# Reading the interface between a minibinder and a DUF4411 protein

A phenylalanine sits on a helix of the target, a bacterial DUF4411 domain-containing protein, offering an aromatic ring in a site rich in polar and charged side chains. We compare variants of an 83-residue minibinder that meets this site mainly with its strands. All structures and binding effects here are computed estimates that would need confirming by experiment.

Target sequence: MTYIFDSNTLIKIFNHYYQDQFPSFWEKFNEYVNNGKIISVRAVKTELEDGRDLLADFVVENNAIFHMPTDDETSFITEIFKVKHFQYLVNKKARLQGKEVADPYLIAKAKVSNICVVTEEKLKPNSAKIPNVCEKFDIRCMNLEEFMKTEGWSF

Starting binder: QYFVHLINNDTEESLMFPANIVSEVTKDGVTTYKAYVDPSRYEKIGVDPKKKEDAFVLLKDKETGLLNFATGFEGDNVIFNLR

A model of the two together, with the target as the first chain:
Amino acid sequence: MTYIFDSNTLIKIFNHYYQDQFPSFWEKFNEYVNNGKIISVRAVKTELEDGRDLLADFVVENNAIFHMPTDDETSFITEIFKVKHFQYLVNKKARLQGKEVADPYLIAKAKVSNICVVTEEKLKPNSAKIPNVCEKFDIRCMNLEEFMKTEGWSF
Amino acid sequence: QYFVHLINNDTEESLMFPANIVSEVTKDGVTTYKAYVDPSRYEKIGVDPKKKEDAFVLLKDKETGLLNFATGFEGDNVIFNLR
């Protein structure tokens, strides 16, 4: 099964699992990345690549797992935004600054490719977060702990 | 190559067409585009051209598939900021 990770999930991983202190975690994580079981989208790479940390190095070194949107995915993003409430996925500050917003692309790739989203965002009533959009469009969505349980990861 | 995409916030009717870029200014790493959108485009999707905020407006880069979102309006021009 393939999983699509958002920026905050990657940030959590790189903040919690120190490289030298969790070698078995990194062996398993890198196995999943190298075998195409963990992917993301180009917009996530763009959000993270300007950092001066190991995560920035990772997204640059692993460019191939950060996929460009397809026409089918862009068309689905339009369907998301037809739901007026979901227009709040696009942060107003990010729009004014000309920054890419990753969530619509991540959700659209998950829908079109029929794969699971991994995010730390919480499903909240009347919210326009990744889990809310996934629920509306029948997209599987889980957090990092649920991902590890599903894949049998134990360290 | 950019395309403009209009979405009626109330009916979800939409229209996509090649962007008519009438201004491009880069300052501090941010490029501001102004795209002329004829009032008839809004009318086609049931939006009053004098109430442009009733439309959700996107700019699509055809080469990358990436989207940018309108930050404002100046007459019939739609304003986009790209980094």

In the starting model, binder F56 and F69 lie against that phenylalanine, target F81. Binder strand 1 runs past target T78 and K82, strand 6 meets target T74, I77 and Y105, and the binder's C-terminal end hydrogen-bonds to the target backbone from L96 to G98. Each variant is made from the best design so far, and its edits carry forward only if it improves on that design.

## F56->I/T64->I/L82->T

The F56->I/T64->I/L82->T variant is assessed first, and its predicted binding is far weaker than that of the starting design. Binder F56 rests against target F81 and Q87 beforehand, while binder T64 only grazes target M68 and P69, and binder L82 grazes target G98. The variant cannot be placed reliably on the target. Losing the ring is a plausible cause, but the edits cannot be judged separately, and all are dropped.

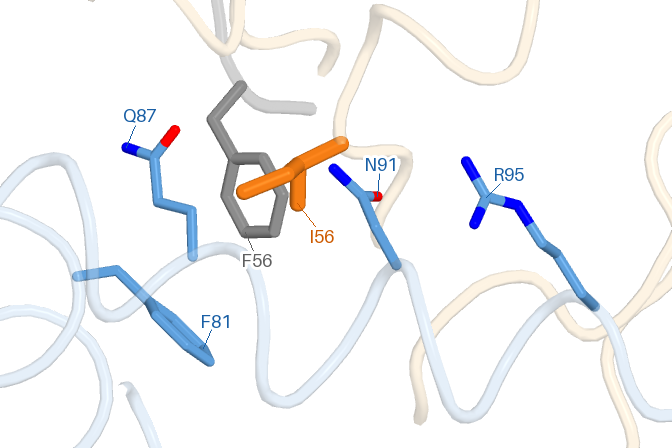
F56->I is shown with the old side chain in gray, the new one in orange, and target F81, Q87, N91 and R95 in blue. Only one of the repeated predictions is pictured each time, with dashes for its possible hydrogen bonds; the text follows the consensus of the predictions, so the two can differ.

## F69->Y

With F69->Y, the binder is predicted to outperform the starting design by a wide margin. On strand 6, either ring lies against target F81, V90 and R95, so the contacts do not explain the gain. Tyrosine may suit a partly polar site because it keeps the aromatic face and adds a hydroxyl. This becomes the best design so far.

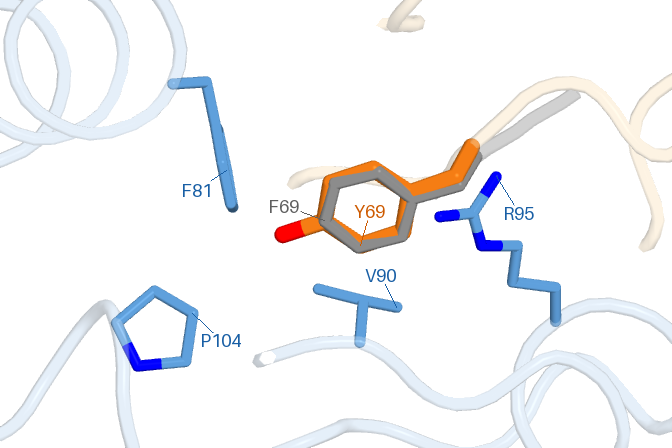
F69->Y is shown among target F81, V90, R95 and P104.

## F56->H

For F56->H, the computed binding outlook is strongly negative. Binder F56, on strand 5, now contacts target F81, Q87 and R95, whereas histidine yields no dependable bound arrangement. A smaller, more polar ring probably covers this patch poorly, and phenylalanine stays.

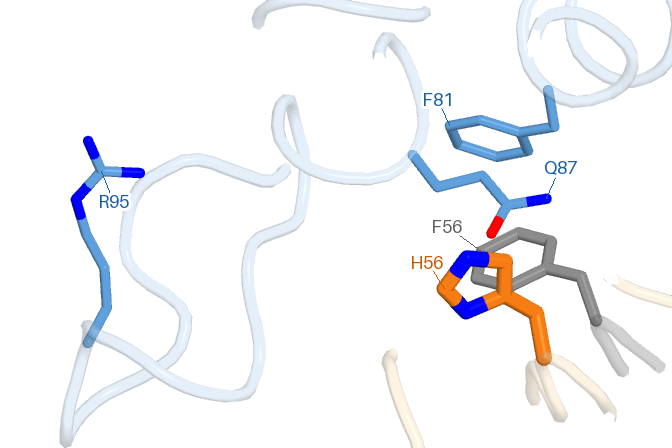
F56->H is shown beside target F81, Q87 and R95.

## N68->S

With N68->S, the binder is expected to grip the target about as well as the best design so far. Binder N68, on strand 6, only brushes target G98, and serine makes no lasting contact. There seems to be little to lose here, and the edit is not kept.

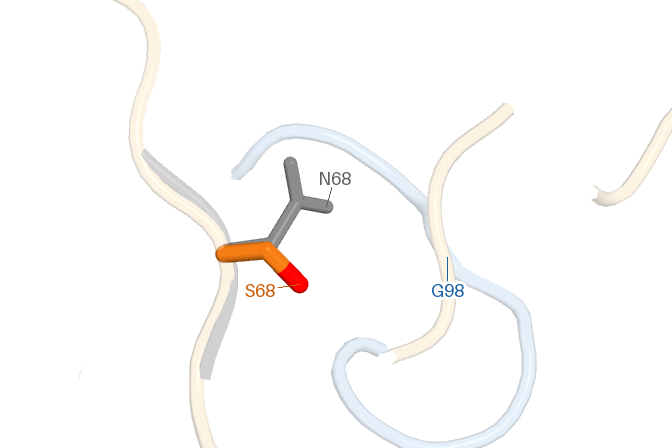
N68->S is shown near target G98.

## N81->S

The N81->S variant's predicted affinity seems lower than that of the best design so far. Binder N81, on strand 8, leans on target L96 and hydrogen-bonds to its backbone, while serine only skims target R95, L96 and G98. Elsewhere, target T74 trades its hydrogen bond with the binder's G65 backbone for one with binder K60. Serine may be too small to stay in close contact with the target, and asparagine remains.

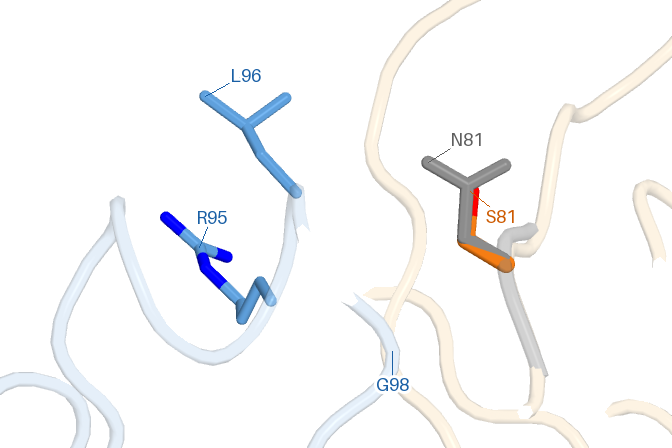
N81->S is shown with target R95, L96 and G98.

## E12->W/Y69->P/N81->K

Next comes E12->W/Y69->P/N81->K, whose modelled binding is far weaker than that of the best design so far. The edits replace binder residues touching target K82 (from E12), F81, V90 and R95 (from Y69), and L96 (from N81), and no trustworthy complex emerges. Proline removes an aromatic ring and tends to disrupt strands, although its share of the loss is not isolated. None of these edits is kept.

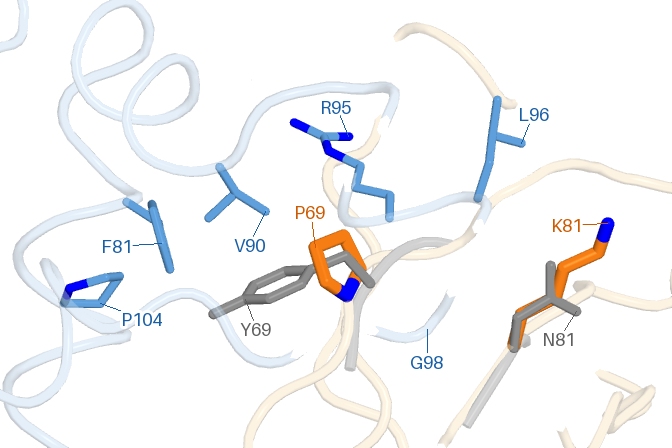
Y69->P and N81->K are laid onto the earlier design's pose, near target F81, V90, R95 and L96.

## F56->Y

With F56->Y, the binder is predicted to fall far short of the best design so far. Tyrosine still meets target F81 and Q87 but loses phenylalanine's contact with target R95. Perhaps there is no room or hydrogen-bond partner for the hydroxyl, and the edit is dropped. Notice that the same substitution helps at binder position 69: rings that share a target neighbor can have different needs.

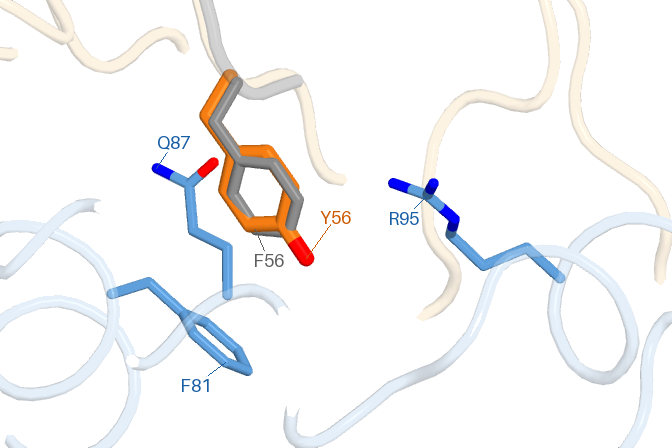
F56->Y is shown against target F81, Q87 and R95.

## T64->M

The predicted outlook for T64->M is strongly negative. Binder T64 sits in a loop, just touching target M68 and P69, and methionine finds no stable contact. Also lost are the salt bridge from binder K60 to target D71, the backbone hydrogen bond from binder G65 to target T74, and the contact of binder L66 with target P69. The longer side chain may shift this whole edge of the interface, so threonine stays.

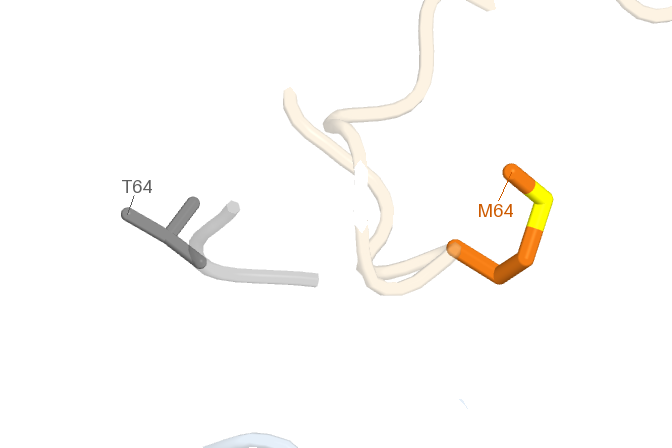
T64->M is shown with the old binder laid onto the new pose and no target residue close enough to draw.

## I7->F

With I7->F, the modelled grip on the target is much worse. Binder I7, on strand 1, nestles against target F81 and K82, but the variant has no convincing bound position. The larger, rigid ring probably crowds the target helix. Isoleucine is retained.

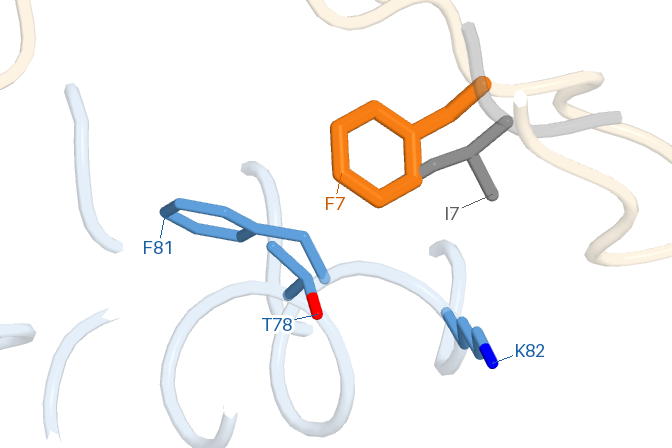
I7->F is shown beside target T78, F81 and K82.

## N9->E

The N9->E variant's computed affinity appears far lower than that of the best design so far. From its loop, binder N9 touches target K84 and hydrogen-bonds to target Q87; with glutamate, the binder's placement becomes uncertain. An acid near a lysine can look attractive, but glutamate is longer and its charged side chain cannot donate a hydrogen bond, which may matter more. The edit is dropped.

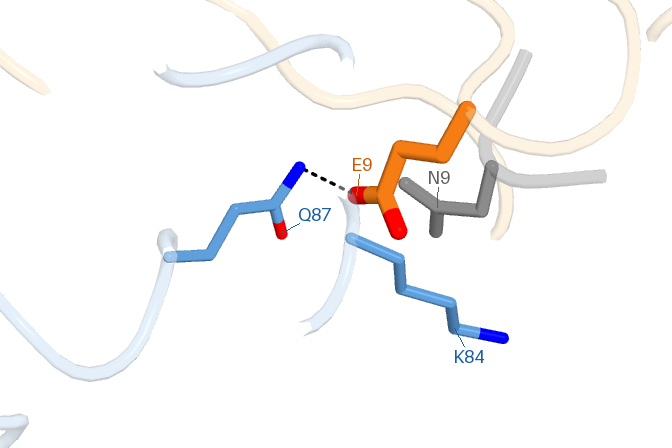
N9->E is shown with target K84 and Q87.

## T71->V

For T71->V, predicted binding is on par with that of the best design so far. On binder strand 7, both side chains rest against target R95 and L96. Valine resembles threonine in shape but lacks its hydroxyl, suggesting that the hydroxyl contributes little. Threonine stays.

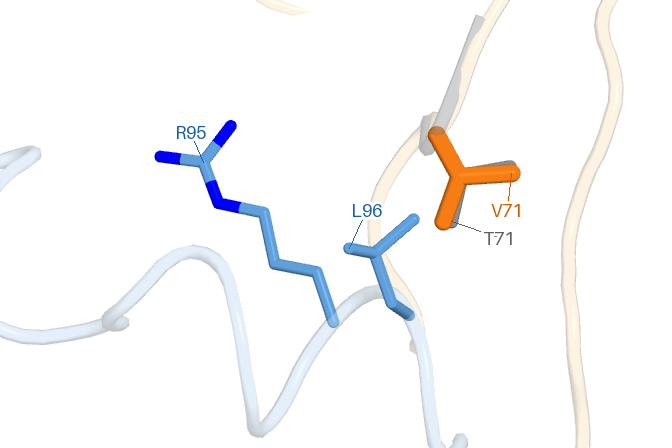
T71->V is shown against target R95 and L96.

## L67->W

With L67->W, the binder is predicted to perform like the best design so far. Binder L67, on strand 6, contacts target T74, I77 and Y105. Tryptophan covers target T74, I77 and T78, adds a hydrogen bond to the T74 backbone, and keeps the bond from its own backbone to Y105. Binder K60, however, loses its salt bridge to target D71. Gains and losses may cancel, and the edit is not carried forward.

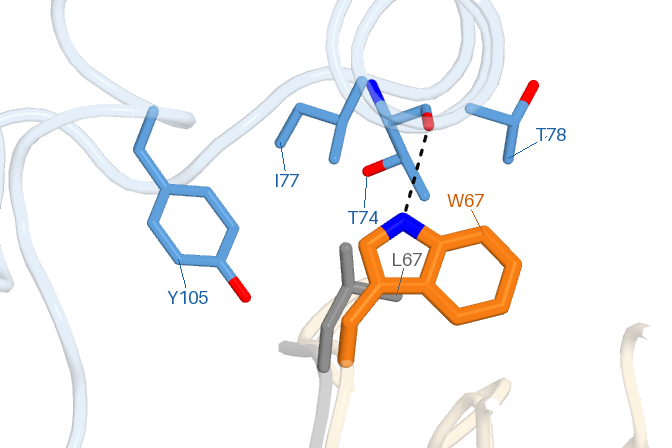
L67->W is shown among target T74, I77, T78 and Y105.

## L66->R

The computed binding outlook for L66->R is positive. On binder strand 6, leucine lies against target M68, P69, E100 and Y105. Arginine keeps the E100 contact and hydrogen-bonds to the backbone of target G98. Meanwhile, target T74 gains a hydrogen bond with binder K60 and loses its contacts with binder G65 and L67.

A long, positive hydrogen-bond donor plausibly suits a target loop that offers backbone carbonyls and a glutamate, although no salt bridge to E100 is modelled. The edit joins F69->Y in the best design so far.

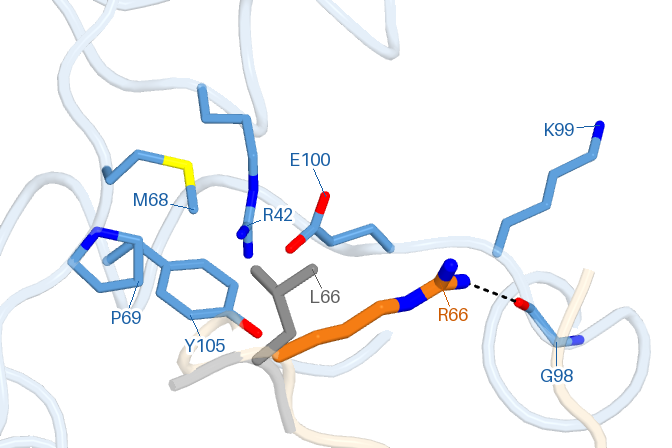
L66->R is shown with surrounding target residues, including M68, P69, G98, E100 and Y105.

## V30->L

With V30->L, the expected grip on the target is about the same. Binder V30, on strand 4, grazes target Q97, and leucine extends that faint contact to target L96 and G98. Such glancing contacts apparently add little, and valine remains.

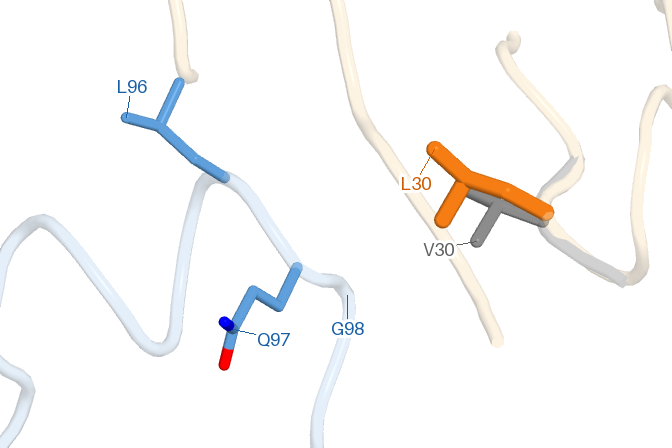
V30->L is shown near target L96, Q97 and G98.

## H5->T/L58->M/L82->Q

The H5->T/L58->M/L82->Q variant's predicted affinity seems higher than that of the best design so far. On binder strand 1, threonine at position 5 gives up most of histidine's contact with target T78. On strand 5, binder M58 reaches both target T78 and F81, where leucine meets only F81. Binder position 82 brushes target G98 either way. Flexible methionine may fill space that histidine vacates, but no variant separates these edits. All three carry forward.

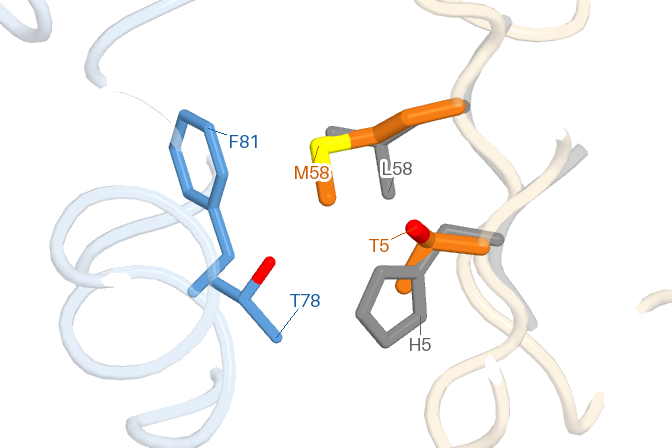
L58->M and H5->T are shown beside target T78 and F81.

## F56->V/K60->R/R66->P

For F56->V/K60->R/R66->P, modelled binding is far weaker than that of the best design so far. Beforehand, binder F56 covers target F81, Q87 and R95, binder K60 bonds with target D71 and T74, and binder R66 engages target G98 and E100. Afterward, the model settles on no reliable complex. Losing the aromatic ring or putting proline in a strand could each be costly, and the effect of K60->R is unknown. All are dropped.

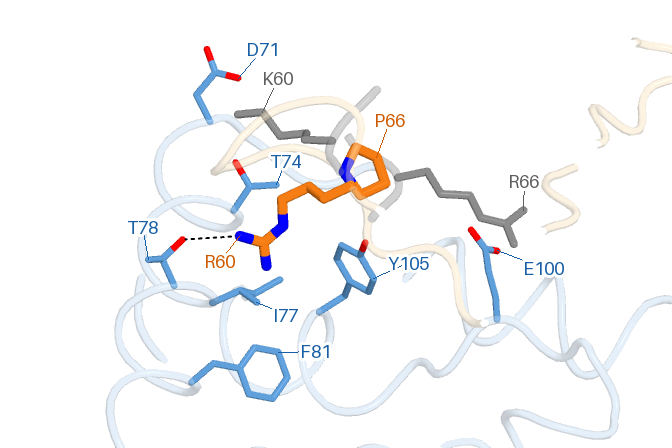
K60->R and R66->P are shown with target residues including D71, T74, E100 and Y105.

## E12->G/R41->S/L67->I

With E12->G/R41->S/L67->I, the binder is predicted to roughly match the best design so far. Glycine on binder strand 2 loses most of E12's contact with target K82, while binder position 41, in the helix, has no lasting target contact either way. Binder I67 keeps target I77 and its backbone hydrogen bond to target Y105, but shifts its packing from Y105 to target T74. Binder F56 also loses touch with target R95. These changes may be minor or may offset one another, and none is kept.

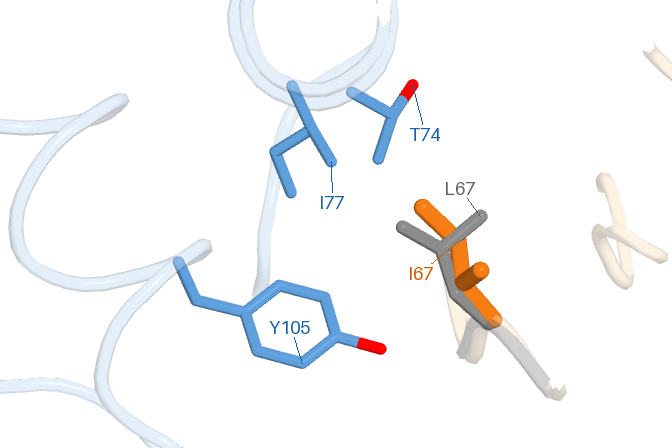
L67->I is shown with target T74, I77 and Y105.

## K44->A

The predicted outlook for K44->A is neutral. Neither lysine nor alanine at this position in the binder's helix holds a target contact, which probably explains the indifference. Lysine stays.

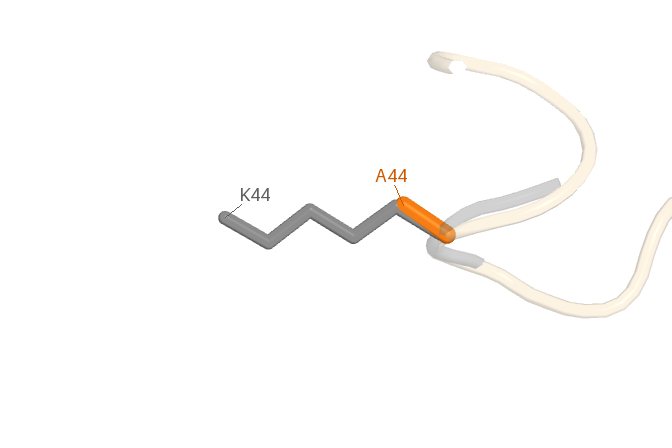
K44->A is shown with no target residue near enough to draw.

## N81->V

With N81->V, the modelled grip is about the same as that of the best design so far. Binder N81 hydrogen-bonds to the backbone of target L96, whereas valine sits against target G98. Alongside the weaker serine variant, this suggests that close contact matters here and that packing can substitute for the hydrogen bond. Asparagine is retained.

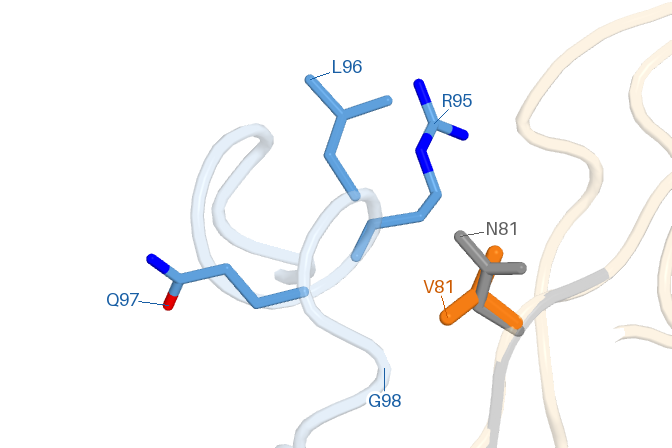
N81->V is shown beside target R95, L96, Q97 and G98.

## The resulting design

The best design overall carries H5->T/L58->M/L66->R/F69->Y/L82->Q. It is predicted to bind far better than the start, and its interface is modelled with confidence.

Final binder: QYFVTLINNDTEESLMFPANIVSEVTKDGVTTYKAYVDPSRYEKIGVDPKKKEDAFVMLKDKETGRLNYATGFEGDNVIFNQR

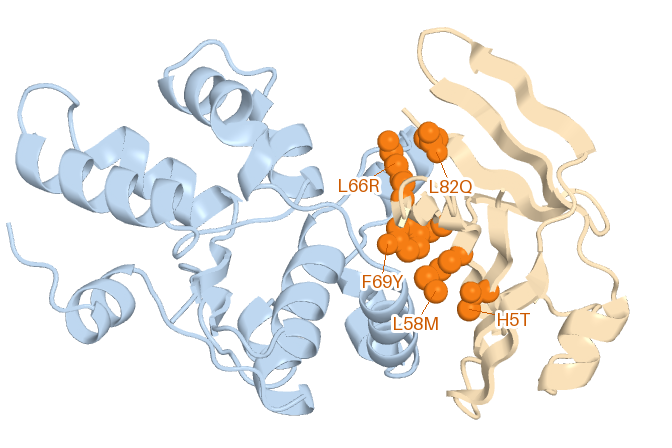
The whole final complex is shown with the target in pale blue, the binder in pale orange, and side chains that differ from the start as orange spheres.

## What this target wants from a binder

The predictions favor a closely fitted, largely hydrophobic cluster around target F81, built from binder I7, F56, M58 and Y69. Among the residues compared, they prefer isoleucine at 7, phenylalanine at 56 and tyrosine at 69. Methionine at 58 is supported only in company with binder T5 and Q82.

Around this cluster, they favor polar side chains of suitable reach: binder N9 for target Q87, and binder R66 for target G98 and E100. The final model also pairs binder K60 and K62 with target D71, though neither lysine is tested alone. There is more freedom at binder position 67 (leucine, tryptophan or, alongside other edits, isoleucine), at 71 (threonine or valine) and at 81 (asparagine or valine).

On the binder, the predictions argue against histidine or tyrosine at 56, phenylalanine at 7, glutamate at 9, methionine at 64 and serine at 81. Aliphatic residues at 56 and prolines in strand 6 also look risky, although they appear only in variants with several edits.